The target is an anti-sigma factor antagonist from Clostridia, and the chain used here may be one domain of the full protein. Its binding site is a mostly helical surface that mixes hydrophobic side chains with polar and charged ones.

Target sequence: MIINVEINDLNFIIRTAGWLDTNAAPALGAEIEKIVKAESIVLDFKELEYISSSGIRQVVAAYKKAKAMEAEFSVINVGNAVMEVFTLTNLDQKIHILPLAEPVK

The starting design is a helical minibinder of 94 residues: MKSLAEQIYDYLMNNPDEKERIEKASTKFLHKLLEEYIESDEDDDEAELRIALLIELLMSLRKGDKEFLVKATEGKGEILLETLKEAVEYAKNQ

Predicted complex (target, then binder):
Amino acid sequence: MIINVEINDLNFIIRTAGWLDTNAAPALGAEIEKIVKAESIVLDFKELEYISSSGIRQVVAAYKKAKAMEAEFSVINVGNAVMEVFTLTNLDQKIHILPLAEPVK
Amino acid sequence: MKSLAEQIYDYLMNNPDEKERIEKASTKFLHKLLEEYIESDEDDDEAELRIALLIELLMSLRKGDKEFLVKATEGKGEILLETLKEAVEYAKNQ
Repeated sequence: MIINVEINDLNFIIRTAGWLDTNAAPALGAEIEKIVKAESIVLDFKELEYISSSGIRQVVAAYKKAKAMEAEFSVINVGNAVMEVFTLTNLDQKIHILPLAEPVK
Repeated sequence: MKSLAEQIYDYLMNNPDEKERIEKASTKFLHKLLEEYIESDEDDDEAELRIALLIELLMSLRKGDKEFLVKATEGKGEILLETLKEAVEYAKNQ
């Protein structure tokens, strides 16, 4: 898994690529733990191919941390396979989750 | 020998009406546990484990992937079974 963090003042974008599984989840957790103060935290899943239950736990942990800081939290560019897990868990009702945008013709 | 997780999987896949009932109950209970976990200020390792086990069961049944379930729940089949019993009880009271 590849993680890229973009910071603009108190606005964080964390981009993950590959598989967010048991082996990779701690790395995402470590990046979230580094955030002490934020106005927004965005998880960008454009390049994410797979998420396990361990990955879901890290997304929930990030959401709770953002909520504790009163930061806005969203997950964007979510592909179909990953979105199925969010709908299964009903997390798409609690967390602002946006599907991967379709190109305009 | 079959693990308890494997026995649960085989039973459900061979009994479609029970599979549907257990999937519905597990989904309702998963949503309850996850909502409570999200709203809690405390770390709750037991809640995290039960949430993970329910996700893994539901995904395995949807994909027809027994090996995924067995591997993901290794050593935790009794907790999975107890969680399913609680899910069924929760669904009865809805």

All structures and binding outcomes described here are computed, and none comes from an experiment.

In the starting model, the binder's second helix lies against target Val60, Tyr63 and Lys64 and the stretch from Leu88 to Lys94. Its third helix meets target Ser53, Arg57, Leu88 and Thr89. Every mutation is in the binder, and each mutant is compared with the parent sequence, meaning the best design so far. Mutations are carried forward only when the mutant is predicted to improve binding.

The first mutant changes leucine 30, which rests against target Thr89, to asparagine. The modelled interaction gets weaker. Asn30 only grazes Thr89, and a new salt bridge between binder Arg62 and target Glu84 does not make up the difference. A small polar amide probably covers the threonine methyl group less well than leucine does.

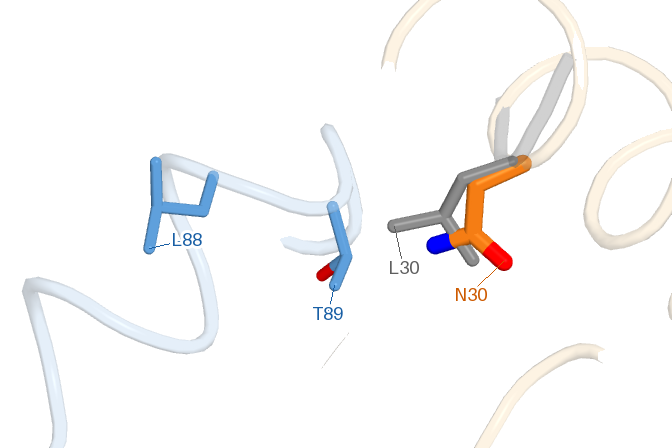
Leucine 30 to asparagine beside target Leu88 and Thr89, with the old side chain gray, the new one orange and target residues blue. In every panel, a dashed line is a polar contact in that particular model; the description keeps to bonds found in a majority of the models.

On the third helix, alanine 52 to glutamate is paired with isoleucine 55 to valine. Ala52 scarcely reaches target Ser53, whereas Ile55 sits against both Ser53 and Thr89. The pair is predicted to impair binding. Glu52 hydrogen-bonds to Ser53, but Val55 only brushes target Val85 and Leu88, and binder Glu48 loses its salt bridge to target Arg57. These losses may outweigh the new bond.

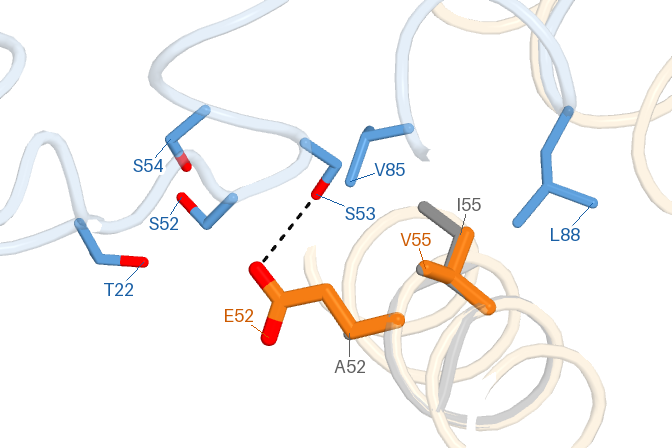
Isoleucine 55 to valine and alanine 52 to glutamate near target Ser53, Val85 and Leu88, with the old binder laid onto the new pose.

Another mutant combines leucine 30 to isoleucine, glutamate 39 to isoleucine and serine 40 to asparagine. The original residues respectively touch target Thr89, form a salt bridge with target Lys67 and make a backbone hydrogen bond with target Lys64. The modelled interface deteriorates. Positions 30 and 40 keep their contacts, but the salt bridge goes, and binder His31 and Leu34 come away from Thr89. Either loss could contribute.

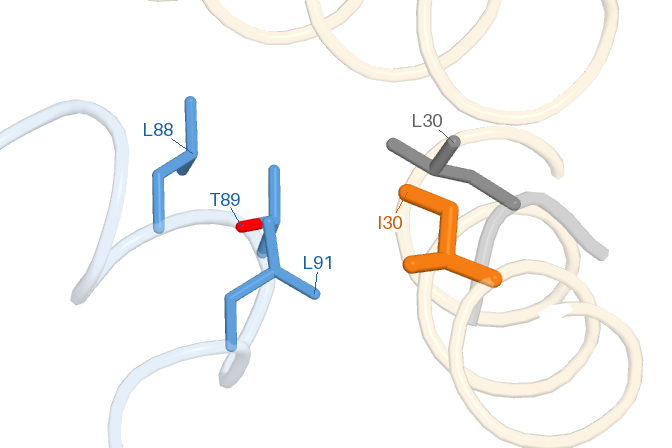
Leucine 30 to isoleucine, with target Leu88, Thr89 and Leu91.

Tyrosine 37 to aspartate, glutamate 39 to proline and glutamate 48 to aspartate are tried together. Tyr37 lies on target Val60 and makes a backbone hydrogen bond with target Lys64, while the glutamates pair with target Lys67 and Arg57. Predicted binding is weaker. None of the replacements holds a steady contact, and the binder shifts. The aspartates may be too short, and proline may disturb the helix end.

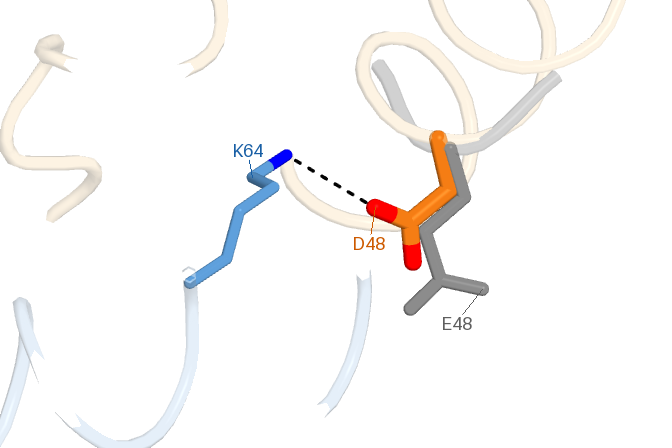
Glutamate 48 to aspartate and target Lys64, with the old binder laid onto the new pose.

The next mutant carries glutamate 35 to lysine, glutamate 56 to glutamine and leucine 58 to phenylalanine. In the parent sequence, Glu35 pairs with target Lys94, Glu56 hydrogen-bonds to target Ser53 and Leu58 leans on target Leu88. The set is predicted to impair binding severely. No reliable arrangement of the complex emerges, so charge repulsion at Lys94 and crowding at Leu88 remain conjectures.

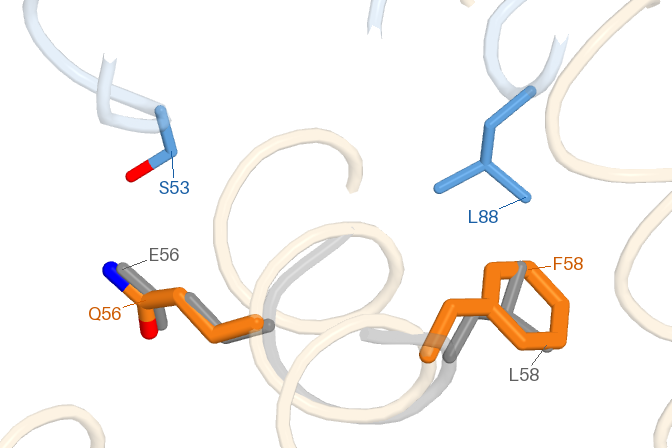
Leucine 58 to phenylalanine and glutamate 56 to glutamine near target Ser53 and Leu88, with the mutant laid onto the earlier design's pose.

Glutamate 42 to threonine alters a loop residue that grazes target Lys64, and the accompanying isoleucine 55 to serine alters the side chain against target Ser53 and Thr89. Together they are predicted to destabilize the complex. Thr42 has no steady partner, Ser55 only skims target Leu88 and Thr89, and binder Glu48 again loses its salt bridge. As with valine, this suggests that position 55 needs more hydrophobic bulk, although neither mutation is tested alone.

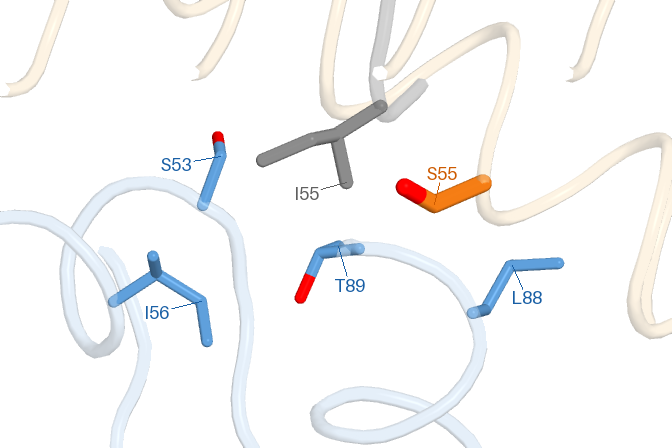
Isoleucine 55 to serine, with target Ser53, Ile56, Leu88 and Thr89.

Phenylalanine 68 to histidine comes with lysine 76 to aspartate. Phe68, on the fourth helix, lightly touches target Tyr50, and Lys76 lies in a loop without a steady target contact. The modelled interaction gets stronger, and this mutant becomes the parent sequence. Neither position gains a contact, though binder Glu56 adds a hydrogen bond to the backbone of target Ser53. The benefit may be indirect and cannot be assigned to either mutation.

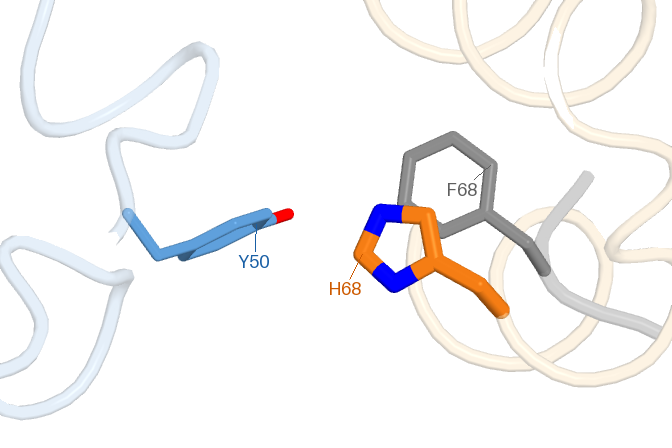
Phenylalanine 68 to histidine beside target Tyr50.

Tyrosine 37 to phenylalanine removes the hydroxyl from the ring lying on target Val60. The modelled interface deteriorates sharply. Phe37 keeps that contact and the backbone bond with target Lys64, and also presses against Lys64, while binder Ile55 leaves target Ser53. The hydroxyl appears to matter, but the contacts do not explain so large an effect.

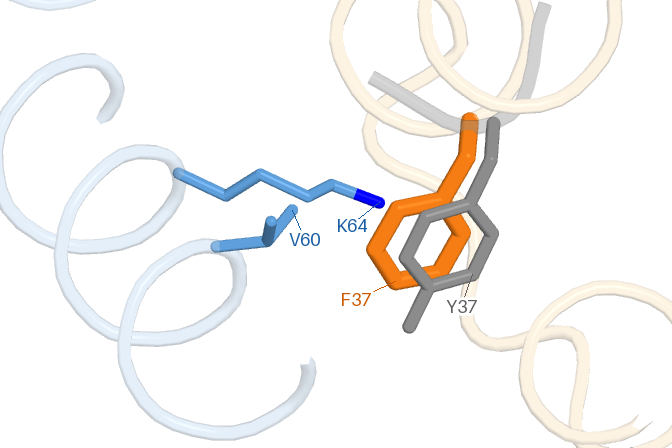
Tyrosine 37 to phenylalanine, with target Val60 and Lys64.

Glutamate 48 to glutamine neutralizes a side chain that lies along target Arg57 and forms a salt bridge with it. This mutation is predicted to improve binding and is carried forward. Gln48 hydrogen-bonds to Arg57, and binder Glu35 regains a salt bridge with target Lys94. Glutamine retains the reach of glutamate and may be less costly to withdraw from water.

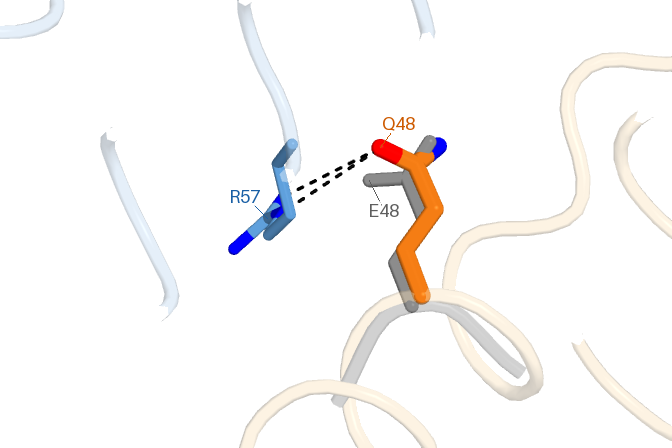
Glutamate 48 to glutamine beside target Arg57.

Lysine 63 to histidine, histidine 68 to lysine and glutamate 74 to lysine follow. Of the old residues, only His68 has even a light contact, with target Tyr50. Predicted binding is essentially unchanged. Binder His63 hydrogen-bonds to target Glu84, binder Met59 and Arg62 settle against that glutamate, and Lys68 bonds to Tyr50. The contacts do not reveal why these additions bring no net gain.

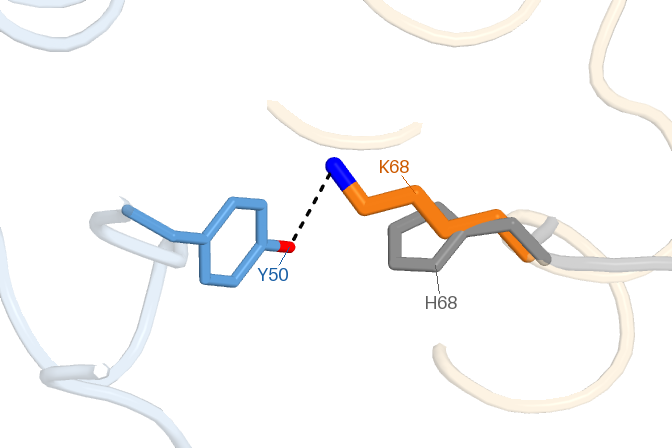
Histidine 68 to lysine beside target Tyr50.

A related mutant joins alanine 47 to leucine with lysine 63 to histidine and histidine 68 to arginine. Ala47 and Lys63 have no steady target partners, and His68 brushes target Tyr50. The modelled interface improves, and all three mutations enter the parent sequence. Arg68 lies against Tyr50, while binder His63 hydrogen-bonds to target Glu84 and gathers around it with Met59 and Arg62. Leu47 makes no steady contact. The flat, charged end of arginine plausibly suits the aromatic ring, but this mutant cannot separate the contributions.

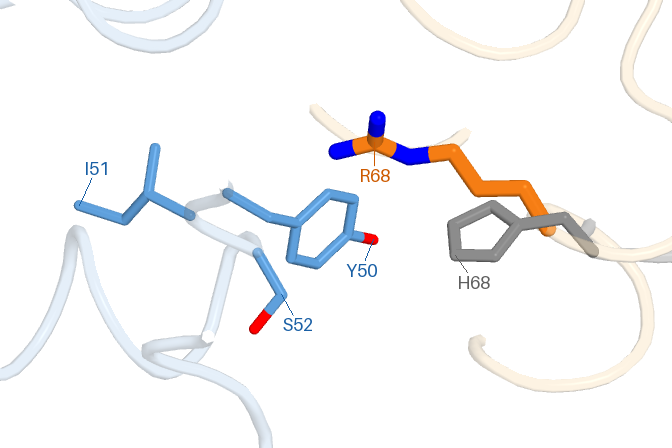
Histidine 68 to arginine, with target Tyr50, Ile51 and Ser52.

On the second helix, threonine 27 to isoleucine accompanies isoleucine 38 to serine. Thr27 just reaches target Leu88, and Ile38 rests on target Tyr63. The modelled interaction gets much weaker. Ile27 has no steady partner, Ser38 exchanges the ring contact for a backbone hydrogen bond with target Lys64, and binder Glu35, Ile55 and Glu56 also lose contacts. Uncovering Tyr63 is a likely contributor.

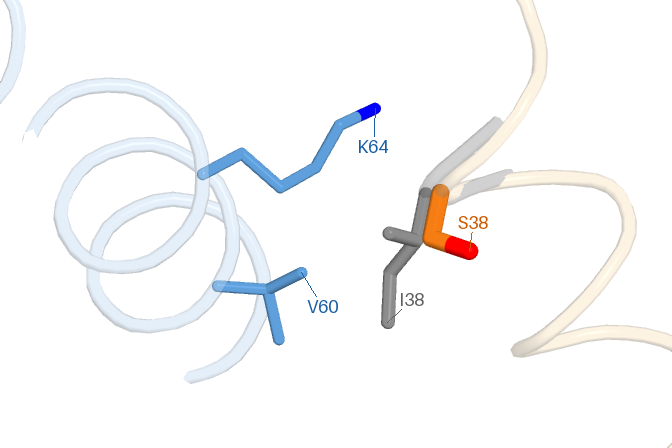
Isoleucine 38 to serine near target Val60 and Lys64, with the old binder laid onto the new pose.

Glutamate 42 to aspartate is combined with alanine 52 to serine. Glu42 now has no steady target contact, and Ala52 grazes target Ser53. The predicted stability of the complex stays about level. Binder Ser52 hydrogen-bonds to target Arg57, and binder Glu39 pairs with target Lys67. Such bonds may do little more than replace those made with water.

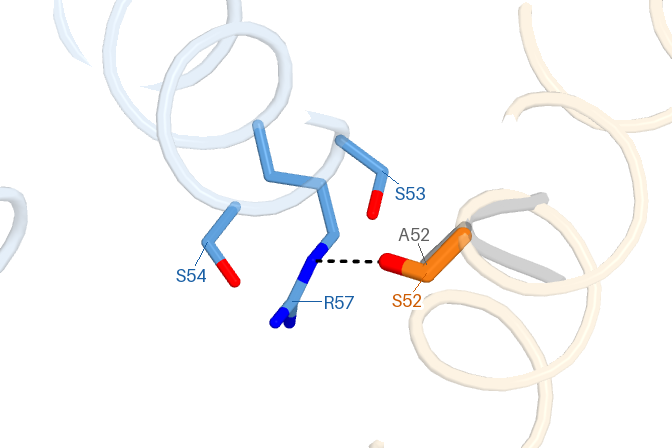
Alanine 52 to serine, with target Ser53, Ser54 and Arg57.

Leucine 30 to methionine and methionine 59 to phenylalanine change two hydrophobic residues, the first against target Thr89 and the second across target Glu84, Val85 and Leu88. They are predicted to destabilize the complex. Both replacements keep those partners, and Met30 adds Leu88, so the contacts offer no clear explanation.

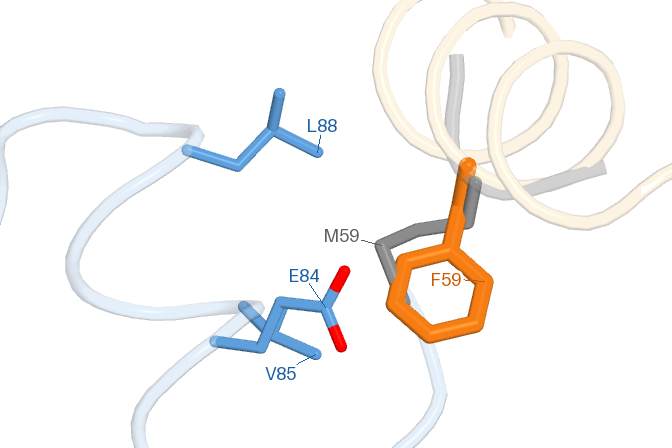
Methionine 59 to phenylalanine, with target Glu84, Val85 and Leu88.

Arginine 68 to glutamate reverses the charge of the residue lying against target Tyr50. The modelled interaction weakens. Glu68 hardly reaches the tyrosine, which supports the inference that a long, positively charged side chain fits this ring better than a shorter acid does.

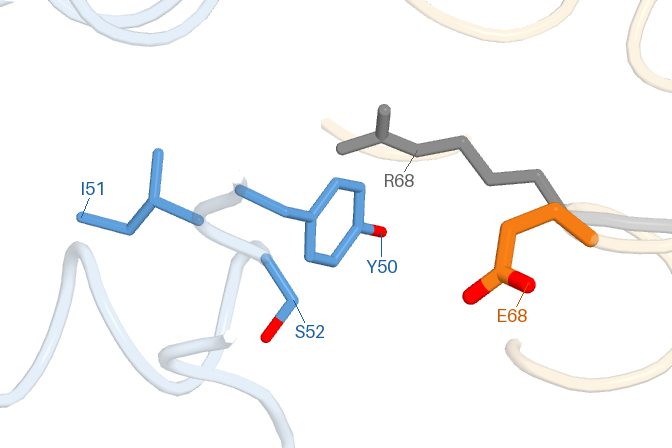
Arginine 68 to glutamate, with target Tyr50, Ile51 and Ser52.

Glutamate 42 to alanine trims a loop side chain that has no steady target partner. The mutation is predicted to leave binding much as it is. Ala42 likewise makes no lasting contact, suggesting that this side chain contributes little to the interface.

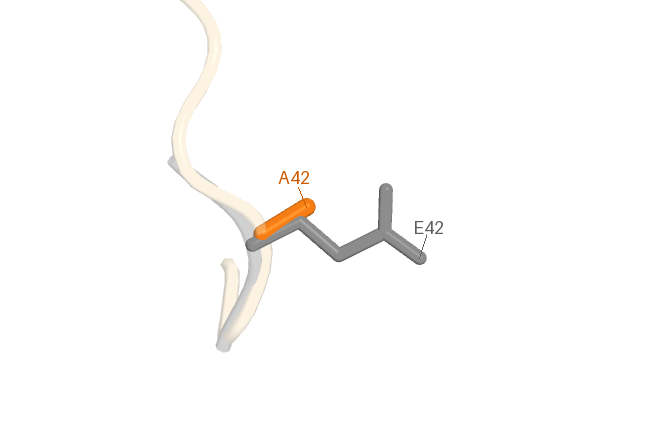
Glutamate 42 to alanine, with no target residue near enough to be drawn.

Methionine 59 to leucine puts a branched side chain in place of the one spanning target Glu84, Val85 and Leu88. This is predicted to destabilize the complex greatly. Leu59 keeps Glu84 and Leu88 but loses Val85, and binder Ile55 parts from target Ile56. Since the phenylalanine mutant keeps Val85 and still fares worse than its parent, the slender, flexible shape of methionine probably matters as well as its reach.

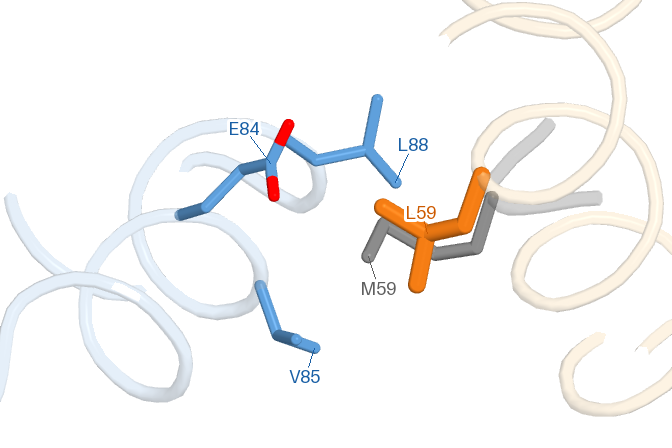
Methionine 59 to leucine, with target Glu84, Val85 and Leu88.

Glutamine 48 to arginine replaces the amide that lies along target Arg57 and hydrogen-bonds to it. The modelled interface deteriorates markedly. Arg48 still touches Arg57, but the hydrogen bond is gone and two positive charges now sit close together, making repulsion the likely cause.

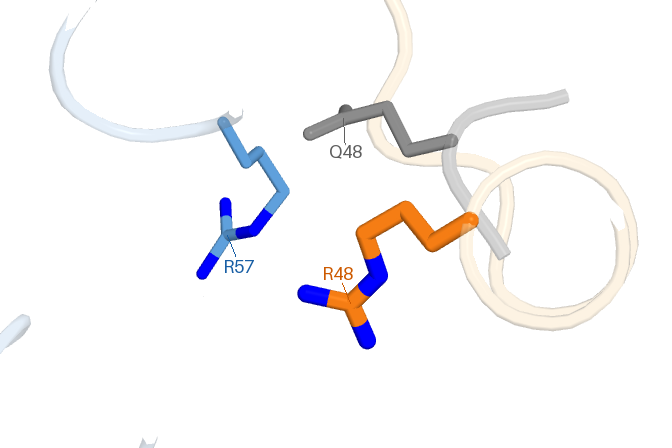
Glutamine 48 to arginine beside target Arg57.

Leucine 30 to phenylalanine, glutamine 48 to asparagine and arginine 62 to histidine are introduced together. Leu30 touches target Thr89, Gln48 bonds to target Arg57 and Arg62 forms a salt bridge with target Glu84. Predicted binding is far weaker. Phe30 additionally reaches target Leu91, but Asn48 loses the hydrogen bond, and His62 leaves Glu84 for target Leu88. The contacts of binder His31 and Leu34 also rearrange. Shortened polar side chains and the bulkier ring could each play a part.

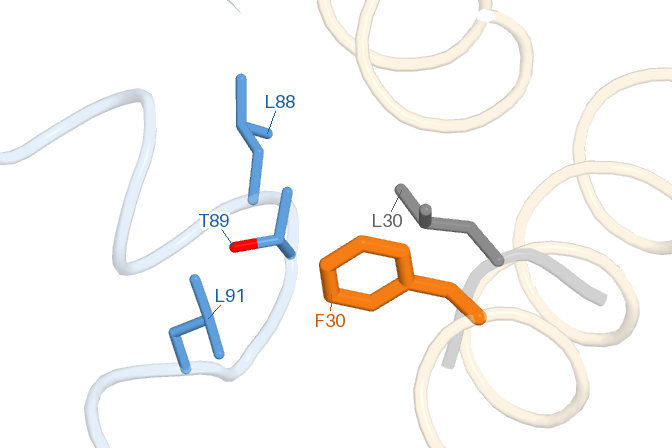
Leucine 30 to phenylalanine, with target Leu88, Thr89 and Leu91.

The best design overall carries alanine 47 to leucine, glutamate 48 to glutamine, lysine 63 to histidine, phenylalanine 68 to arginine and lysine 76 to aspartate. It is predicted to bind far better than the starting design, and its interface is modelled with confidence.

Final sequence: MKSLAEQIYDYLMNNPDEKERIEKASTKFLHKLLEEYIESDEDDDELQLRIALLIELLMSLRHGDKERLVKATEGDGEILLETLKEAVEYAKNQ

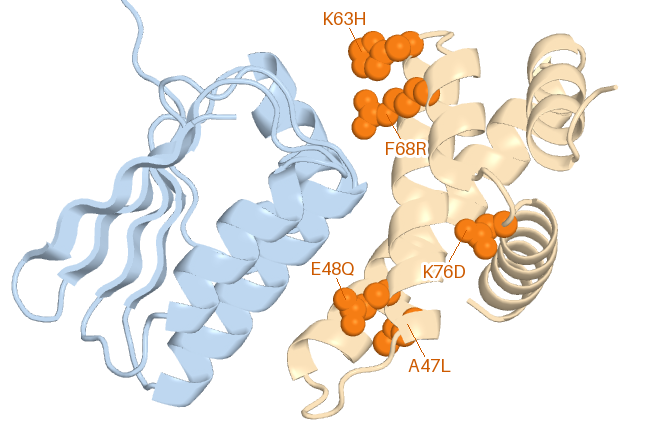
The final complex, with the target pale blue, the binder pale orange and side chains that differ from the start shown as orange spheres.

Against this target, the predictions favor a closely fitted hydrophobic centre. Binder Leu30, Leu34, Ile55 and Leu58 cover target Leu88 and Thr89, while binder Met59 extends to target Val85. Binder Tyr37 and Ile38 cover target Val60 and Tyr63. Single mutations support leucine at 30, tyrosine at 37 and methionine at 59, and at the latter two even conservative replacements are costly. The evidence for isoleucine at 38 and 55 comes only from combined mutations.

Around this centre, the predictions favor polar side chains long enough to meet their partners: a neutral glutamine at 48 for target Arg57, arginine at 68 for target Tyr50 and, on less direct evidence, arginine at 62 and histidine at 63 for target Glu84. The best design also keeps binder His31 bonded to the backbone of target Leu88, Glu56 bonded to target Ser53 and Glu35 against target Lys94. The predictions disfavor a positive charge facing Arg57, an acid facing Tyr50 and small or polar residues in the hydrophobic centre. Binder position 42 tolerates change, and an added hydrogen bond does not by itself ensure stronger predicted binding.